# Editing a minibinder against a HEAT repeat protein

The target is a HEAT repeat domain-containing protein from a Candidatus Melainabacteria bacterium, possibly a single domain of it. The site is a largely helical surface where hydrophobic side chains lie among charged ones.

Target sequence: MLNQKDEEIRKKISIELCENLVYRLNPLQKKETKIGALIAIKNLIKESKINDPILENCLIDAIIDNDVEIRLLIHQIIKEIANPHIIELLKIKLNNDETNDSVKKEIEELLHSF

Starting binder, 65 residues: MTEEEFAEIAAPSELAKIKSPRELLRVLKAAVDYLESGGKIPEGYLDFTAEEYRKMIRIIEENLS

This is the structural model for those sequences.
């Protein structure tokens, strides 16, 4: 069983790794790179339950990706996080007039799954 | 470390599964050695650099001391 110091170190590593991974969600990145980063982020959230506002903002920024596989992965990760801050970010995105109607429908469905 | 071993334990998607900081440190050091020896990153895996792995090593070492 890991001691408290080990858990603190693990959490610091998880945050560092996660913040390097969100850098790979840049819109100019290849689809394969984005998917690899999202899968790694999902694994980190499942294992570590980190609370990182930078990650949350980046996920919401990327929720409009043109690729359906990317959007589905982002939805899965948002469900794993499911904290008040990311739910608030979803609501802000939903109420933004510039958000595409199809994206708004996806966000509504996601909000109903909480 | 082989290409298969890198994919199974040292790829970024797998690092979160390692619970022990000492085991993680060992894996990270092996990943740096693999990449600096010219090891290839398997297709479909992220192109993390040796420096990105080293940064994680530094975090662990600073917190174990």
């Amino acid at each position: 069983m890991l001691n408290q110091k080990d858990e603190e170190i693990r959490k610091k590593i998880s945050i560092e790794l996660c913040e390097n991974l969100v850098y790979r969600l840049n819109p100019l990145q290849k689809k394969e790179t984005k998917i690899g980063a999202l899968i790694a982020i999902k694994n980190l959230i499942k294992e570590s339950k980190i609370n990182d506002p930078i990650l949350e903002n980046c996920l919401i920024d990327a929720i409009i990706d043109n690729d359906v596989e990317i959007r589905l992965l982002i939805h899965q990760i948002i469900k794993e996080i499911a904290n008040p801050h990311i739910i608030e970010l979803l609501k802000i995105k939903l109420n933004n007039d510039e958000t595409n109607d199809s994206v708004k429908k996806e966000i509504e469905e996601l909000l109903h799954s909480f | 470390m082989t290409e298969e071993e890198f994919a199974e334990i040292a790829a970024p998607s797998e690092l979160a599964k390692i619970k022990s900081p000492r085991e993680l440190l060992r894996v990270l050091k092996a990943a740096v050695d693999y990449l600096e020896s010219g090891g290839k990153i398997p297709e479909g895996y992220l192109d993390f650099t040796a420096e990105e792995y080293r940064k994680m090593i530094r975090i662990i070492e600073e917190n174990l001391s």

Every structure and every effect on binding described here comes from computation rather than experiment. Each design is compared with the parent sequence, the best one so far.

## L to K at position 46, E to L at position 52

As for these edits, the binder is predicted to end up binding worse. Its loop residue L46 rests against target T33, G36 and A37, whereas lysine finds no lasting partner. In helix 4, L52 meets target E16 and N20 but gives up the glutamate's salt bridge to target R24. Either loss could be responsible.

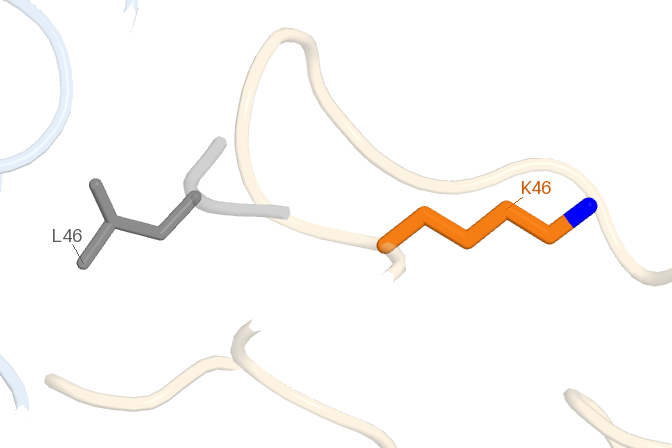
L to K at position 46, with the old binder overlaid on the new pose and no target residue near enough to draw; close-ups show old side chains gray, new ones orange and target residues blue. Dashes in these pictures mark polar contacts in a single prediction; the text goes by what most predictions agree on, which may be fewer bonds.

## E to S at position 52, N to D at position 63

With these edits, binding is expected to decrease relative to the parent sequence. The short S52 only grazes target N20, and the bridge to target R24 disappears. Further along helix 4, D63 turns a hydrogen bond with target K12 into a salt bridge, apparently without making up the loss.

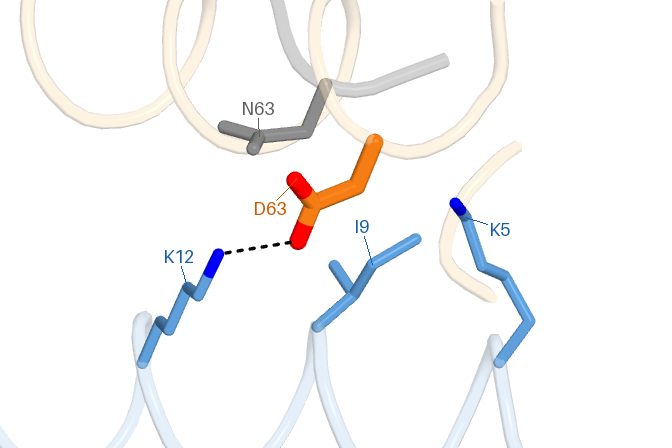
N to D at position 63, with target K5, I9 and K12.

## L to Y at position 15

As a result of this edit, predicted affinity falls. Tyrosine keeps the leucine's contact from helix 2 to target L17, but nearby binder residues S13 and A16 lose touch with target A40 and E47, respectively. The larger ring may shift the helix.

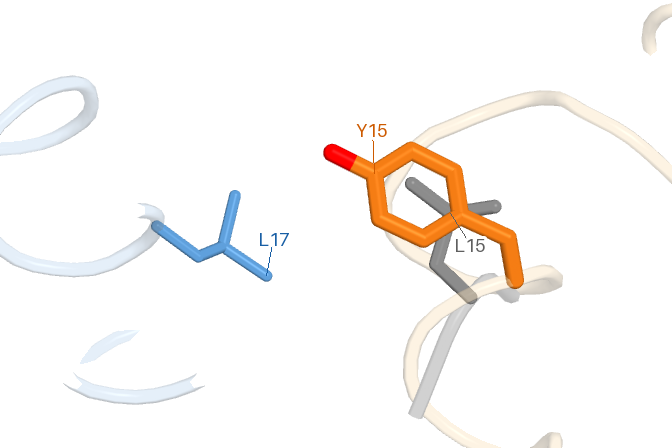
L to Y at position 15 beside target L17, with the old binder overlaid on the new pose.

## L to R at position 15

Here, modelled binding worsens. Arginine leaves target L17 and merely brushes target N43, while binder A16 loses its backbone hydrogen bond to target R10. A charged side chain seems a poor partner for the target's leucine.

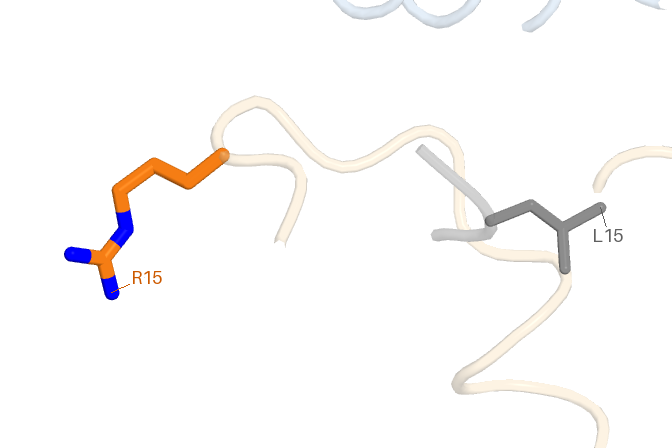
L to R at position 15, with the old binder overlaid on the new pose and no target residue near enough to draw.

## P to E at position 12, D to P at position 47, I to V at position 59

With this combination, the binder is predicted to bind far worse. In helix 2, E12 gains a salt bridge to target R24 but brings charge against target L21 and A40, which proline only skims. Binder P47 preserves the loop's backbone hydrogen bond to target R24. In helix 4, the shorter V59 keeps target I13 but loses E16. No edit can be singled out.

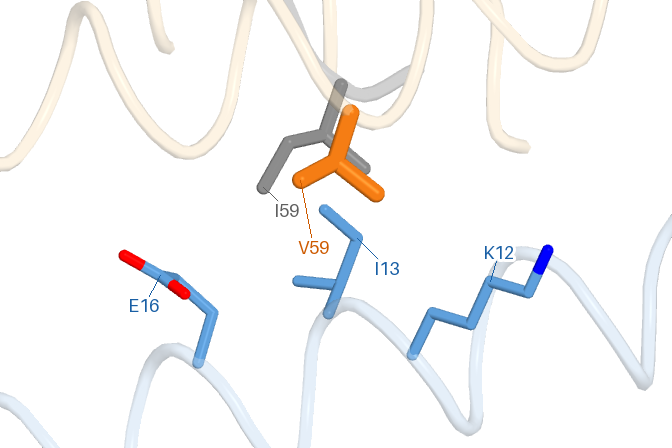
I to V at position 59, with target K12, I13 and E16.

## I to L at position 9, I to F at position 18

Once these edits are made, binding is expected to increase, and this design becomes the parent sequence. Binder position 9, in helix 1, has no consistent target contact before or after. Loop position 18 only grazes target R10 with either side chain. These contacts do not explain the gain.

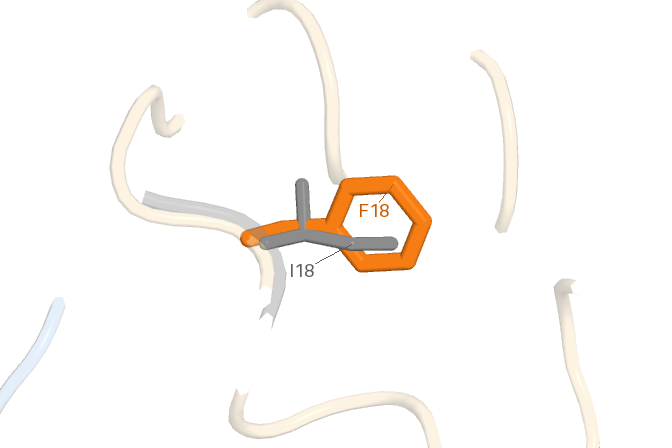
I to F at position 18, with no target residue near enough to draw.

## I to N at position 59

This edit causes a large loss of predicted affinity. The binder's isoleucine lies against target I13 and E16, while asparagine offers just a hydrogen bond to E16. Binder M56 also loses target I13, suggesting that a polar bond cannot replace the hydrophobic cover here.

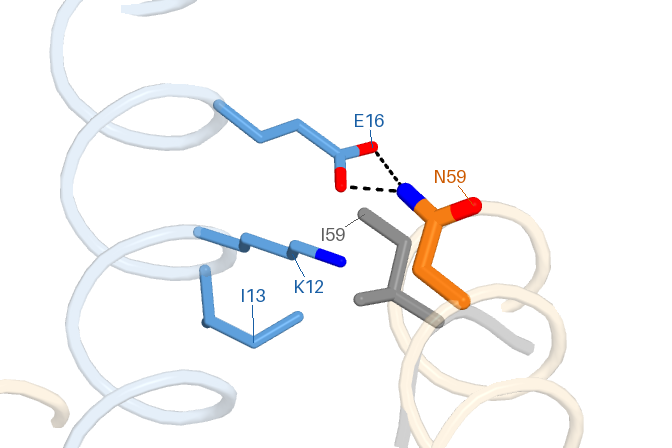
I to N at position 59, with target K12, I13 and E16.

## K to Q at position 19, E to W at position 52, N to A at position 63

For this design, computed binding worsens sharply. In the binder's loop, Q19 removes a positive charge near target R10 and bonds to it through the backbone, but forfeits a salt bridge to target E47. Binder W52 trades target N20 and R24 for L17, and binder A63 loses the hydrogen bond to target K12. The polar losses may add up.

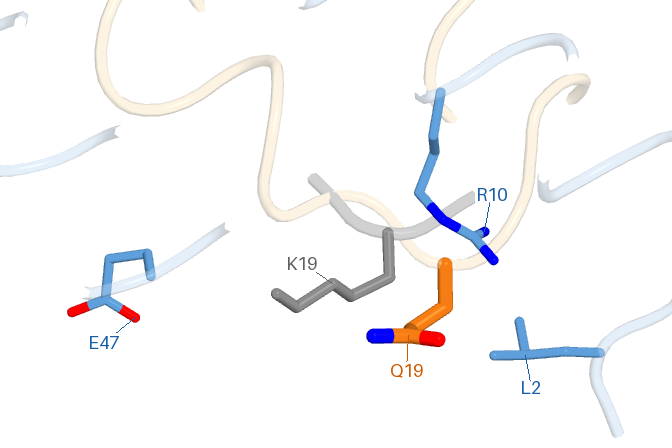
K to Q at position 19, with target L2, R10 and E47.

## L to Q at position 15

As for glutamine here, the binder is predicted to end up binding worse. It still touches target L17, but a polar amide probably suits that greasy neighbor less well than leucine does.

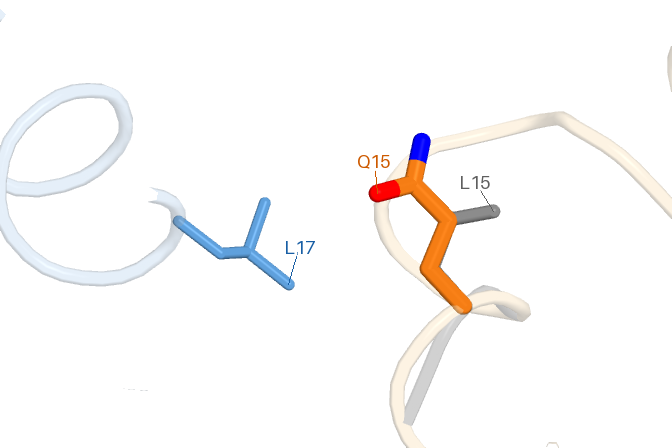
L to Q at position 15, with target L17.

## I to T at position 60

With threonine in place, binding is expected to increase, and the edit is carried forward. This helix 4 position keeps target I9 but releases I13. Meanwhile, binder P12 settles against target L17 and A40, and binder S13 trades its A40 contact and N43 hydrogen bond for packing against target N43. The smaller side chain may let the binder seat differently.

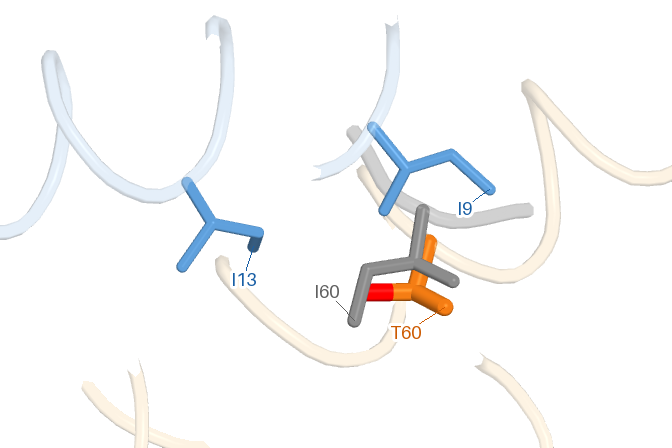
I to T at position 60, with target I9 and I13.

## P to D at position 12

As a result of this edit, predicted affinity drops steeply, and the binder cannot be placed reliably. Its proline sits against target L17 and A40. Burying a carboxylate there is probably costly, which also fits the earlier design containing glutamate at this position.

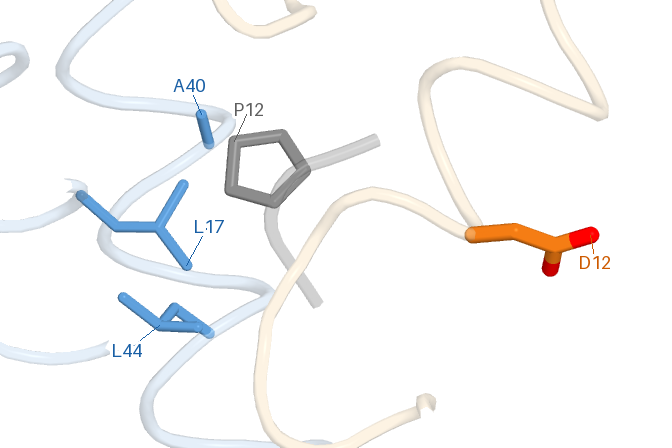
P to D at position 12, with the variant overlaid on the parent's pose near target L17, A40 and L44.

## K to N at position 17, L to A at position 46, N to E at position 63

Here, modelled binding improves, and all three edits enter the parent sequence. In helix 2, where lysine simply touches target S48, N17 adds hydrogen bonds to S48 and the target's E47 backbone. Binder A46 only skims target A40, against which leucine rests. Binder E63 replaces a hydrogen bond to target K12 with a salt bridge, despite approaching the like-charged target E8. The new polar links plausibly help, but none is tested alone.

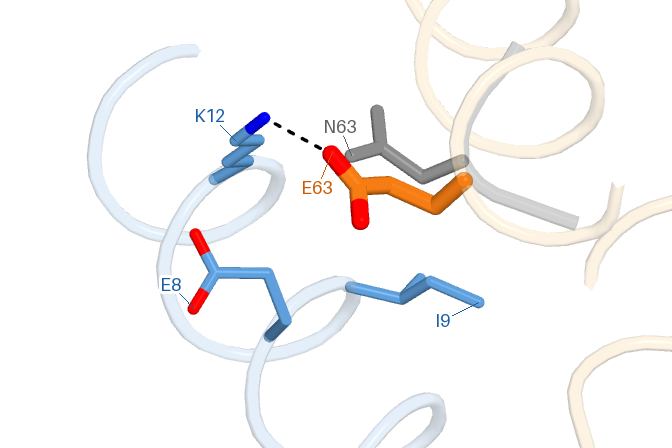
N to E at position 63, with target E8, I9 and K12.

## Y to R at position 45

With this edit, the binder is predicted to bind about as well as before, and the parent sequence stays. Both side chains at this loop position only brush target G36, so their chemistry probably matters little to the interface.

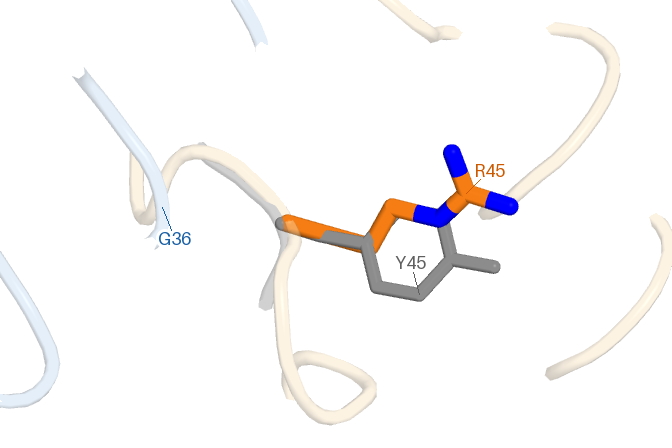
Y to R at position 45, with target G36.

## L to V at position 64

Once valine is introduced, binding is expected to stay level, and the edit is not kept. Near the end of helix 4, the leucine's contact with target I9 gives way to a backbone hydrogen bond with target K5, perhaps an even exchange.

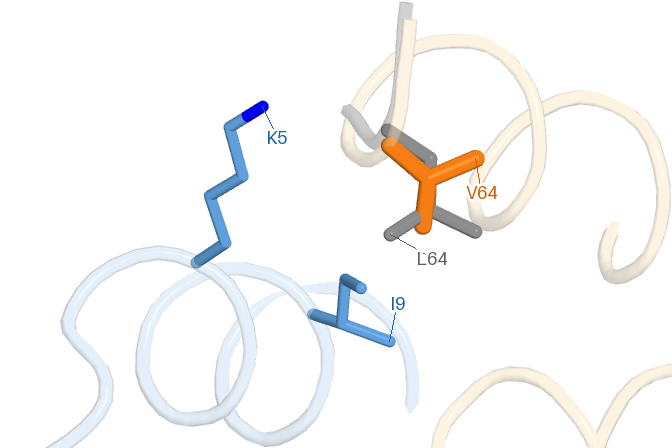
L to V at position 64, with target K5 and I9.

## P to D at position 21, E to L at position 52, E to D at position 63

These edits bring a large loss of predicted affinity and leave the binder's placement uncertain. In helix 3, aspartate replaces a proline lying against target D6 and I9, so charge repulsion is plausible. Binder L52 cannot form the salt bridge to target R24, and binder D63 shortens the side chain reaching target K12. Their effects cannot be separated.

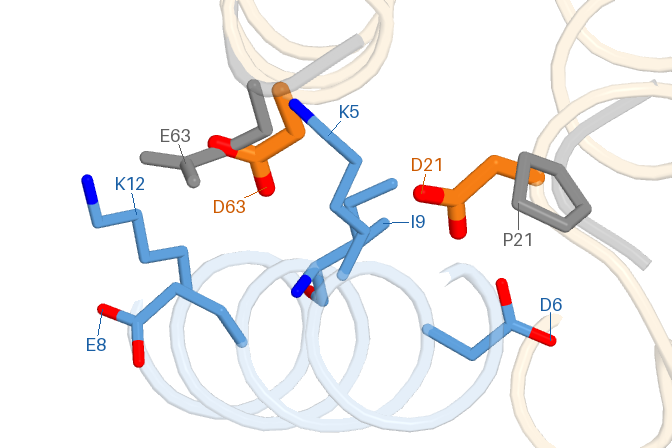
E to D at position 63 and P to D at position 21, with the variant overlaid on the parent's pose near target K5, D6, E8, I9 and K12.

## L to I at position 15

For this design, computed binding holds, and the parent keeps its leucine. Isoleucine makes the same contact with target L17. Together with the tyrosine, arginine and glutamine designs, this suggests a preference for a medium-sized aliphatic side chain.

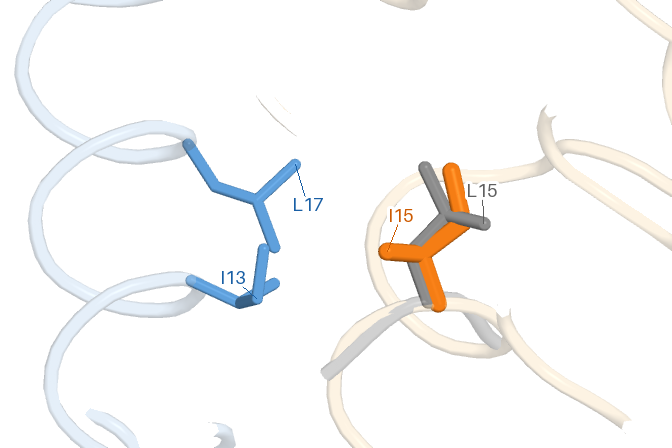
L to I at position 15, with target I13 and L17.

## S to I at position 13

As for this edit, predicted binding ends up about the same, so serine stays. Isoleucine in helix 2 still touches target N43, L44 and E47, but the serine's hydrogen bond to E47 goes, as does binder N17's bond to that residue's backbone. Added hydrophobic surface may offset these losses.

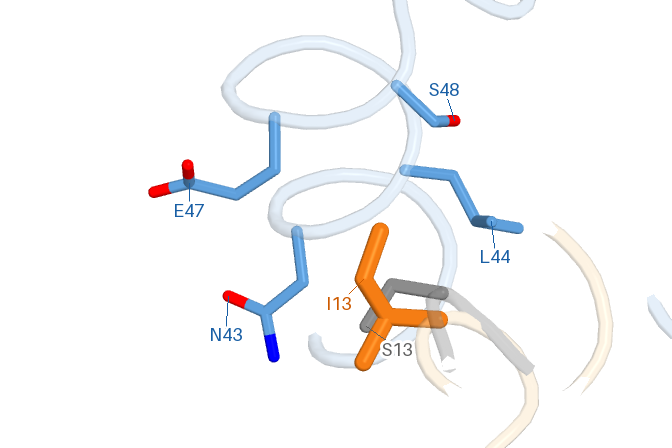
S to I at position 13, with target N43, L44, E47 and S48.

## L to D at position 24

With aspartate here, binding is expected to decrease sharply, and no reliable binding arrangement emerges. The leucine in helix 3 covers target I13. A charge probably suits that surface poorly and may also disturb the binder's own packing.

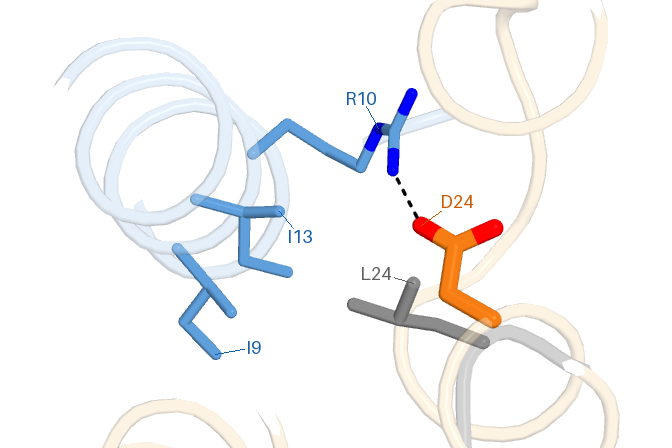
L to D at position 24, with target I9, R10 and I13.

## What the predictions favor

The best design carries I to L at position 9, K to N at 17, I to F at 18, L to A at 46, I to T at 60 and N to E at 63. Its interface is modelled with confidence, and its predicted binding is far better than that of the starting binder.

Final sequence: MTEEEFAELAAPSELANFKSPRELLRVLKAAVDYLESGGKIPEGYADFTAEEYRKMIRITEEELS

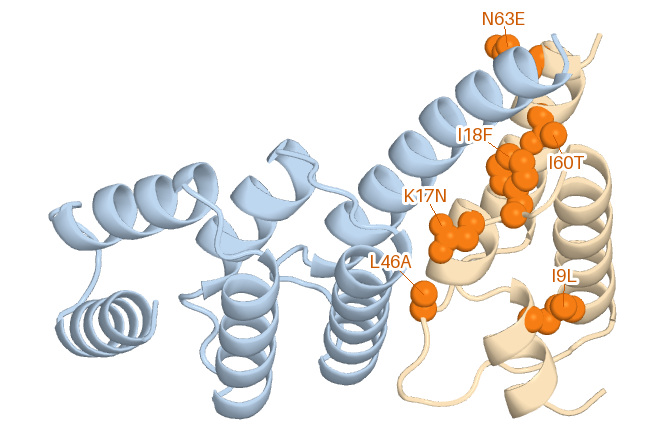
The final complex, with the target pale blue, the binder pale orange and side chains that differ from the start as orange spheres.

The predictions favor nonpolar cover over the target's hydrophobic residues. Binder L24, M56 and I59 meet target I13, leucine or isoleucine at position 15 meets target L17, and binder P12 meets target A40. Binder F48 spans target L17, N20, L21 and R24, although it is never varied. Binder P21 and T60 lie against target I9, with threonine preferred to isoleucine at 60.

Around this patch, the best design pairs complementary polar groups: binder D47 and E52 with target R24, binder K55 with target E16, binder E63 with target K12, and binder N17 with target E47 and S48. Every design replacing binder E52 fares worse, though always alongside other edits. Binder positions 13, 45 and 64 tolerate the substitutions tried.

The clearest things to avoid are aspartate at binder positions 12 and 24, asparagine at 59, and aromatic, charged or polar replacements like those tried at 15.